Hydrophobic helical side chains lie next to charged ones at this site on a bacterial XRE family transcriptional regulator, so a binder has to negotiate oily and polar surface at once. The binder here was a 65-residue helical minibinder. All structures and binding outcomes below are predictions, with no measurements behind them.

Target sequence: MARTKERSFGQVIRERRRQLDLTQEEVARRIKTSTPYVGHLESGKRHPSDKIVSRLAEVLGLDRRELFFLANPRAQALLNTEEEAPDSSAWEEFRRNEQLRRIHNITNEEMEMLSRVALMGEVRSQRDFVYILTTIRQALGR

Starting binder: HKTNKELRESLLAHALEAFREAEKFKRKMKEEGNTKELQNKYRLQKTIAEFLIELKKEVIEAEKQ

Predicted complex (target, then binder):
């Protein structure tokens, strides 16, 4: 049974760049190269130097060793994609926990944000929802 | 009080930090064993990072209006 698609170096950096909501120009500026060069890396038209791989890993929040393996196709077979089944029961327990809401002074607006996080399906405990809330508050300056 | 620029930069910075933490846990799963604790830490950081980027998109969209 043939595999029809494998994620290339270019595809991975494009996807992470888009996840970060950065343009090719913003990435190029951060790694100190031209915007067309970033486009060529993403399309697979250029092979990155080790220095460029390191800079991209830093700018995109990727592991340098894993990004290097993506640029080296023979090593890609050693990478396994982790997949977890969602467990939504934690959100139901958290939503109903009026004591936690009161203790942490959680606003209706914050509960709405956390419900959106719950839809991502990856949070496994009420403690983790509180941790996420504190991180959101720090990022928003609250 | 953060300006919209400061807010976008803070959201990006926190998202990048969470992505870096997620990659650290992914590496640990390969090197030390794929335990439920490490899986949860990986997923938690990845979830945080992705949600903060969604908030950054909303700030950008609000600025256009």
């Amino acid at each position: 049974m043939a595999r029809t698609k494998e994620r290339s170096f270019g595809q991975v950096i494009r996807e992470r760049r888009r996840q970060l909501d950065l343009t090719q120009e913003e990435v190029a500026r951060r790694i100190k190269t031209s915007t067309p060069y970033v486009g060529h890396l993403e399309s697979g038209k250029r092979h990155p130097s080790d220095k460029i791989v390191s800079r991209l890993a830093e700018v995109l929040g990727l592991d340098r060793r894993e990004l290097f393996f993506l640029a080296n196709p023979r090593a890609q077979a050693l990478l396994n994609t982790e997949e977890e089944a969602p467990d939504s029961s934690a959100w139901e327990e958290f939503r109903r926990n009026e004591q936690l809401r009161r203790i942490h002074n959680i606003t209706n607006e914050e509960m709405e944000m956390l419900s959106r996080v719950a839809l991502m399906g990856e949070v496994r405990s009420q403690r983790d929802f509180v941790y996420i809330l504190t991180t959101i508050r720090q990022a928003l300056g609250r | 009080h953060k300006t919209n620029k400061e807010l976008r930069e803070s959201l990006l910075a926190h998202a990048l930090e969470a992505f870096r933490e997620a990659e650290k846990f992914k590496r640990k799963m390969k090197e030390e064993g794929n335990t439920k604790e490490l899986q949860n830490k990986y997923r938690l950081q990845k979830t945080i990072a992705e949600f903060l980027i969604e908030l950054k998109k909303e700030v950008i969209e609000a600025e256009k209006q």

Each round tested a binder mutation against the working design, the top-ranked sequence up to that point.

## Round 1: F51K

Binder Phe51, on helix 2, lay against target Met113, Arg116, Val117, Met120 and Ile136. F51K was predicted to be strongly deleterious and was dropped. No reliable complex emerged, probably because a charge suits this largely hydrophobic patch poorly.

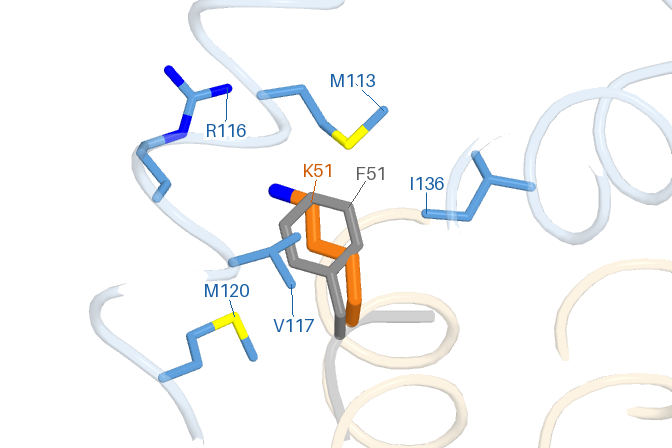
F51K, with the old side chain gray, the new one orange, and target Met113, Arg116, Val117, Met120 and Ile136 blue. Throughout, dashed lines are the polar contacts of just the one model drawn; only those that persist from model to model count as bonds in the text.

## Round 2: S10Y

On helix 1, binder Ser10 hydrogen-bonded to the backbone of target Ala139. S10Y ranked far lower, so serine stayed. The variant could not be placed with confidence; tyrosine may be too bulky for so close an approach.

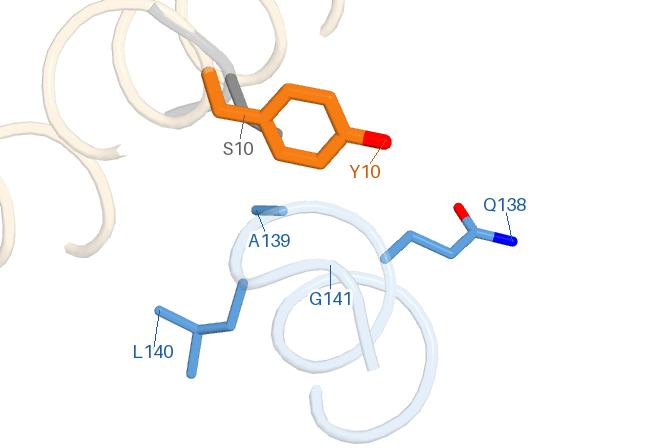
S10Y beside target Gln138, Ala139, Leu140 and Gly141.

## Round 3: F51Q

F51Q replaced the ring lying on target Met113, Val117 and their neighbors with a neutral amide. Predicted affinity decreased sharply, and phenylalanine was retained. The binding mode was uncertain, suggesting that even an uncharged polar group cannot replace the ring.

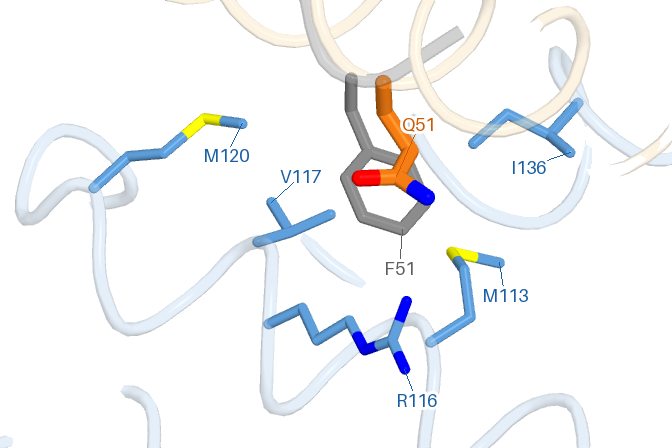
F51Q among target Met113, Arg116, Val117, Met120 and Ile136.

## Round 4: I48Y

Binder Ile48, on helix 2, contacted target Tyr131, Ile132 and Thr135. I48Y scored far below the working design and was discarded. No dependable arrangement was found, perhaps because the ring crowded the target helix.

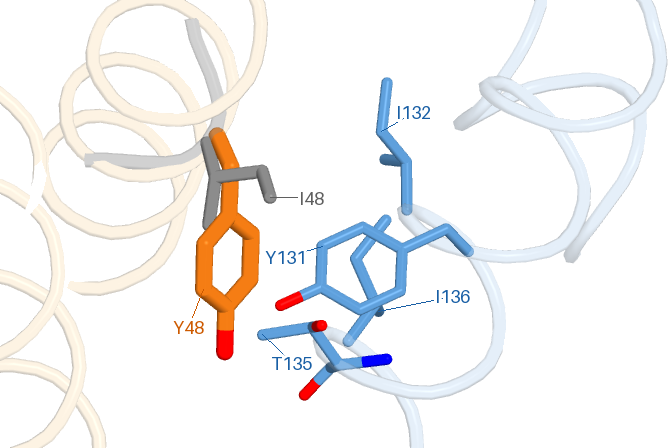
I48Y laid onto the earlier pose, with target Tyr131, Ile132, Thr135 and Ile136.

## Round 5: L52K

One turn along, binder Leu52 rested on target Ile136 and Ala139. The L52K variant was expected to be a much weaker binder and was set aside. Lysine met target Thr135 instead, while binder Lys2 lost target Gly141 and binder Leu55 lost target Met113. The nonpolar surface probably disfavored the charge.

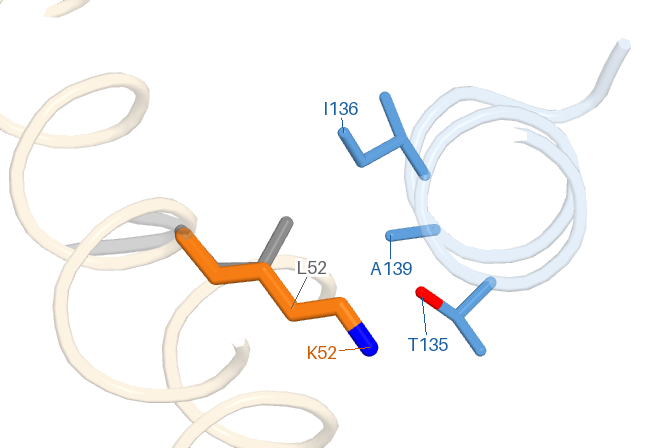
L52K near target Thr135, Ile136 and Ala139.

## Round 6: F51R

F51R put arginine where phenylalanine touched the hydrophobic patch and target Arg116. It ranked far lower and was rejected. With no trustworthy complex to inspect, charge burial and repulsion from target Arg116 remained plausible causes.

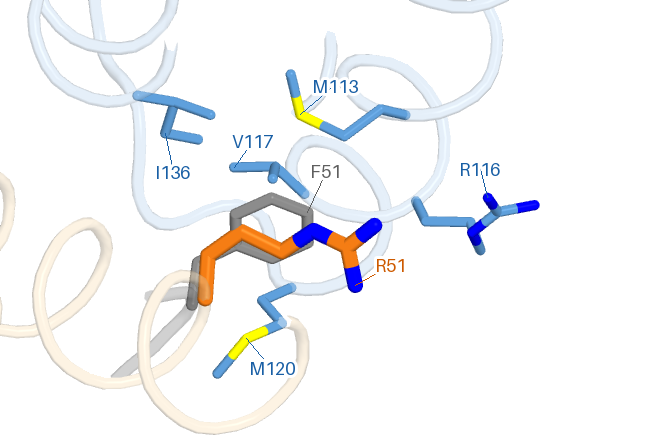
F51R with target Met113, Arg116, Val117, Met120 and Ile136.

## Round 7: F51L

F51L offered the same patch a smaller, still nonpolar side chain. Predicted affinity decreased greatly, so Phe51 remained. Leucine reached target Met113, Val117 and Ile136 but not Arg116 or Met120. The binder shifted: its Lys41 paired with target Asp63, its Leu55 met target Ile136, and its Lys2 left target Gly141. Hydrophobicity without the ring's breadth appeared insufficient.

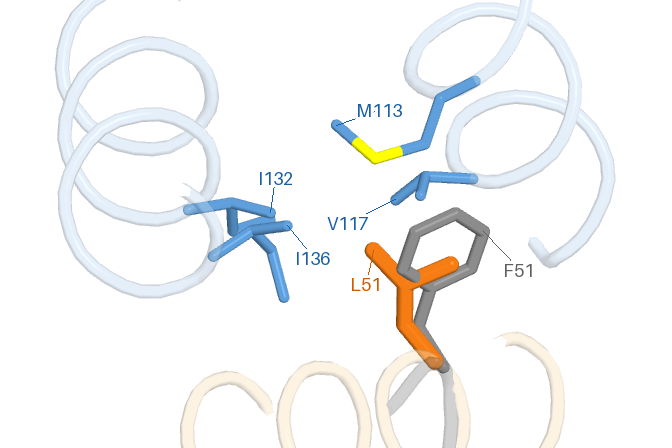
F51L, the old binder laid onto the new pose, with target Met113, Val117, Ile132 and Ile136.

## Round 8: K2M

Lys2, in the binder's N-terminal loop, leaned on target Leu140 and Gly141. K2M was predicted to be strongly beneficial and entered the working design. The binder repositioned, with methionine only grazing target Ala139, Leu140 and Gly141. Removing a charge beside a hydrophobic residue may have helped, but such light contacts hardly explain the size of the gain.

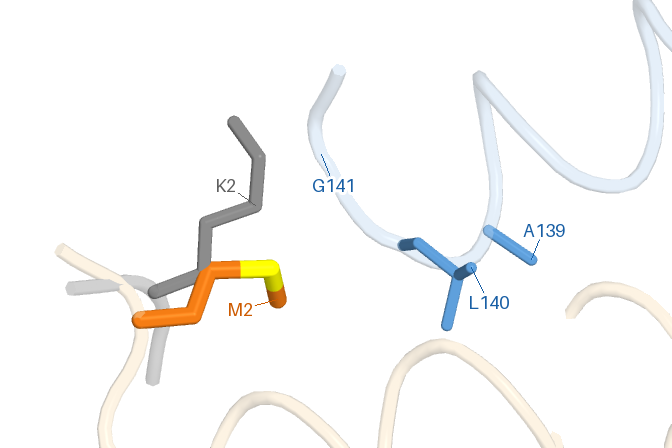
K2M next to target Ala139, Leu140 and Gly141.

## Round 9: L52F

Binder Leu52 now only brushed target Thr135, Ile136 and Ala139. L52F was predicted to be neutral and was not adopted. The ring sat more firmly on all three, and binder Met2 engaged target Leu140, yet leucine apparently supplied enough nonpolar bulk already.

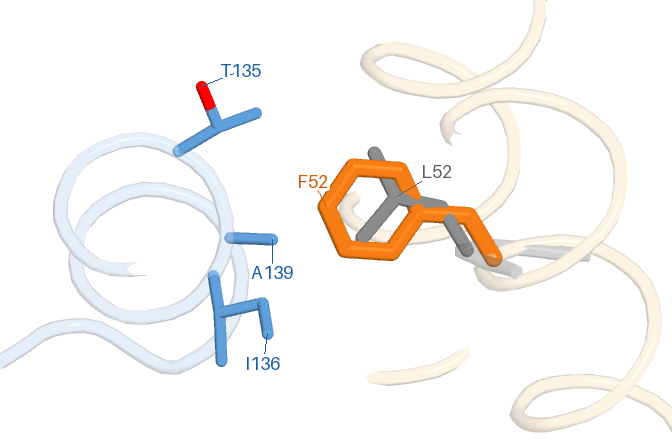
L52F against target Thr135, Ile136 and Ala139.

## Round 10: L52N

L52N placed a small amide where leucine skimmed those same target residues. It scored far below the working design, which kept Leu52. Asparagine retained only a faint contact with target Ala139, and the binder moved, bringing its Glu50 against target Met120. Like lysine, it pointed to a need for nonpolar character here.

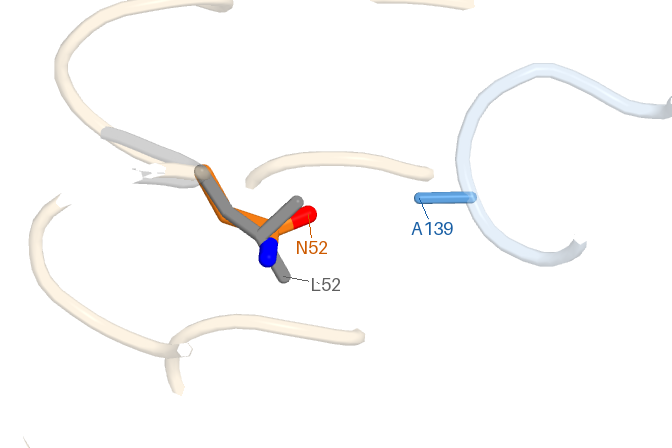
L52N, the old binder laid onto the new pose, with target Ala139.

## Round 11: N40Y

Binder Asn40, on helix 2, hydrogen-bonded to target Asp128. With N40Y, predicted affinity increased, and the mutation joined K2M in the working design. Tyrosine kept a bond to Asp128, added one to the backbone of target Arg124, and lay along target Glu122, Val123, Arg124 and Asp128. Covering this loop probably outweighed binder Leu44's lost contacts with target Tyr131 and Ile132.

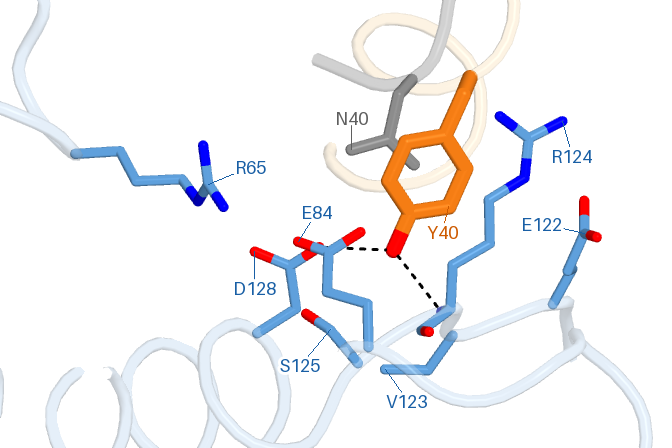
N40Y with target residues including Glu122, Val123, Arg124 and Asp128.

## Round 12: L52F

L52F was repeated with Tyr40 present, where binder Leu52 contacted target Ile136. It ranked about level, and leucine stayed. The ring added target Thr135 and Ala139, and binder Met2 gained target Leu140. Binder Leu11 and Leu55, however, lost target Leu140 and Met113 respectively, possibly an even trade.

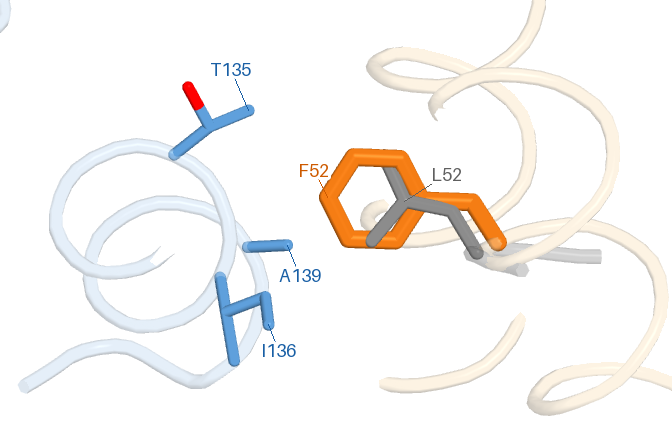
L52F alongside target Thr135, Ile136 and Ala139.

## Round 13: N34P

Asn34 sat in a binder loop without lasting target contact. N34P left predicted affinity essentially unchanged and was not kept. Proline also stayed clear of the target, and the loop seemed to tolerate its rigidity.

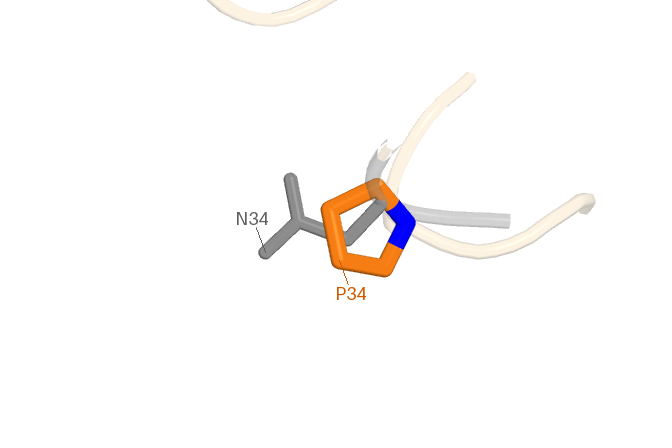
N34P, the old binder laid onto the new pose, with no target residue near enough to draw.

## Round 14: H1S

The binder's terminal His1 had no consistent partner on the target. H1S scored about the same and was left out. Serine found no partner either, and binder Leu11's loss of target Leu140 apparently cost little.

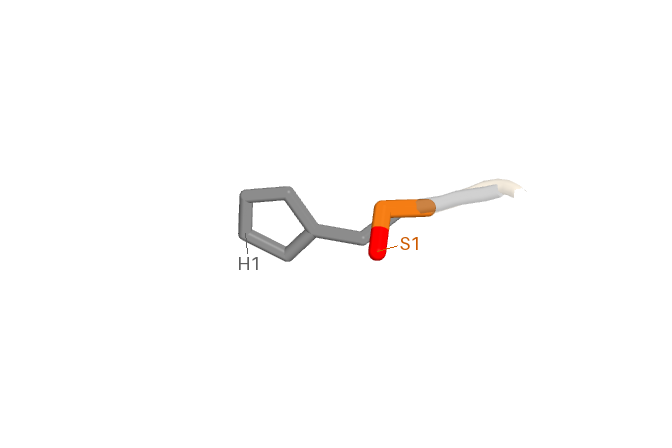
H1S, with no target residue close enough to show.

## Round 15: R43E

Binder Arg43, on helix 2, formed a salt bridge with target Glu122 but lay near the like-charged target Arg124. R43E was predicted to be neutral, and arginine remained. Glutamate made no persistent contact, so losing an attraction and a repulsion may have balanced out.

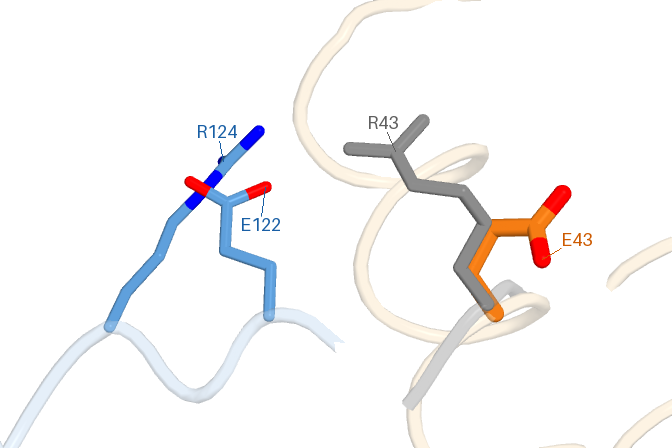
R43E near target Glu122 and Arg124.

## Round 16: E21W

On helix 1, binder Glu21 just reached target Arg64. E21W ranked alongside the working design without replacing it. Tryptophan merely skimmed target Leu62 and Arg64, probably burying too little surface to matter.

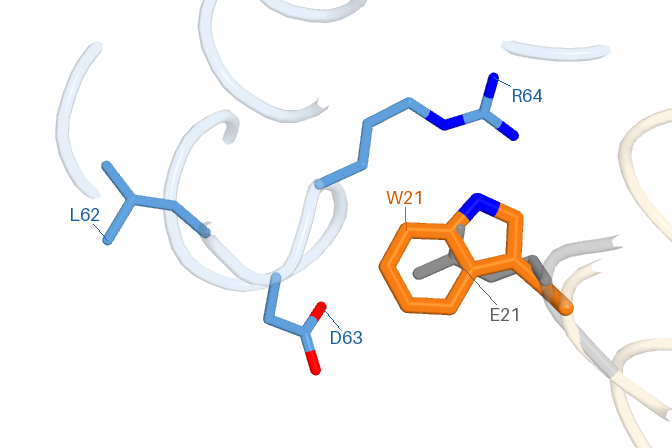
E21W beside target Leu62, Asp63 and Arg64.

## Round 17: I48W

I48W enlarged the side chain resting on target Tyr131 and Ile132. A far weaker binder was expected, and isoleucine was kept. As with tyrosine, no convincing complex resulted, consistent with a space too tight for large rings.

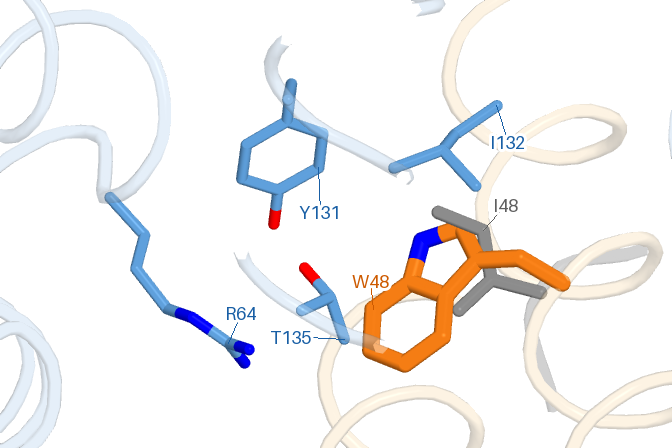
I48W laid onto the earlier pose, with target Arg64, Tyr131, Ile132 and Thr135.

## Round 18: E17N

Binder Glu17, on helix 1, made a salt bridge with target Arg64. Predicted affinity held about steady with E17N, which was not carried forward. The bridge vanished and the binder shifted, suggesting that this pairing contributed little.

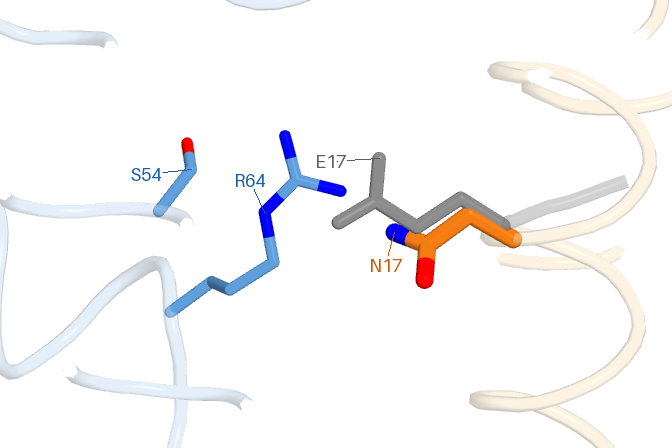
E17N with target Ser54 and Arg64.

## Round 19: E54Q

Binder Glu54, on helix 2, lightly touched target Arg116 and Met120. E54Q scored roughly level, leaving the working design unchanged. Glutamine grazed only Arg116, while binder Leu11 and Leu52 lost target Leu140 and Ile136 respectively. The charge seemed dispensable.

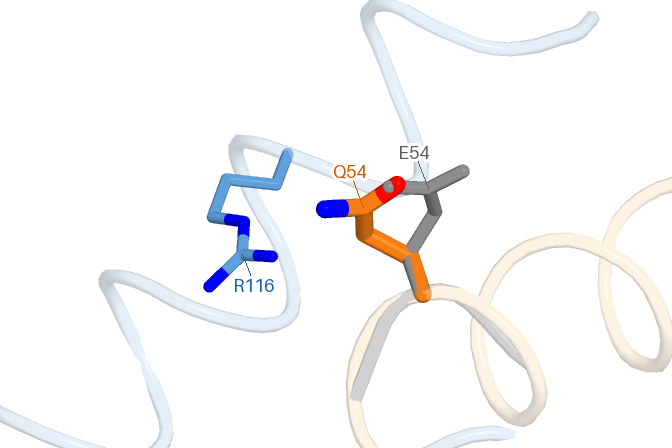
E54Q, the old binder laid onto the new pose, with target Arg116.

## The resulting design

The best design overall was K2M/N40Y, which ranked far higher than the start and had a confidently predicted interface.

Final binder: HMTNKELRESLLAHALEAFREAEKFKRKMKEEGNTKELQYKYRLQKTIAEFLIELKKEVIEAEKQ

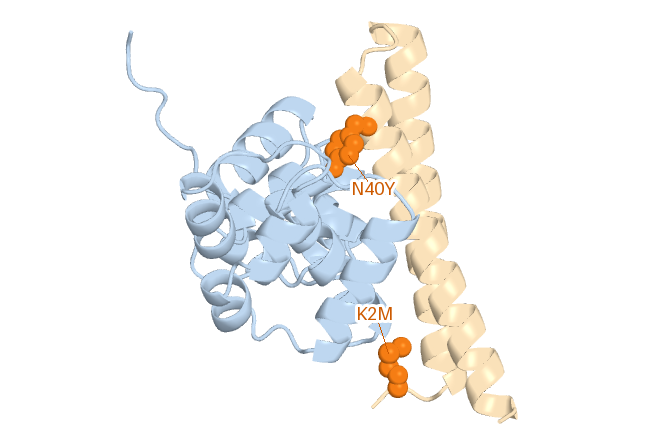
The final complex, with the target pale blue, the binder pale orange and the K2M/N40Y side chains as orange spheres.

The predictions favored a closely fitted hydrophobic core on binder helix 2: phenylalanine at 51 to span the patch from target Met113 to Met120, compact isoleucine at 48 against target Tyr131 and Ile132, and leucine or phenylalanine at 52 near target Ile136. Around that core, they favored tyrosine at binder position 40 for both packing and hydrogen bonding, methionine over lysine at 2, and small serine at 10 against the target backbone. Individual salt bridges from binder positions 17 and 43 appeared optional. The predictions disfavored charged or polar side chains at 51 and 52, shrinking 51 to leucine, and large aromatic rings at 10 and 48.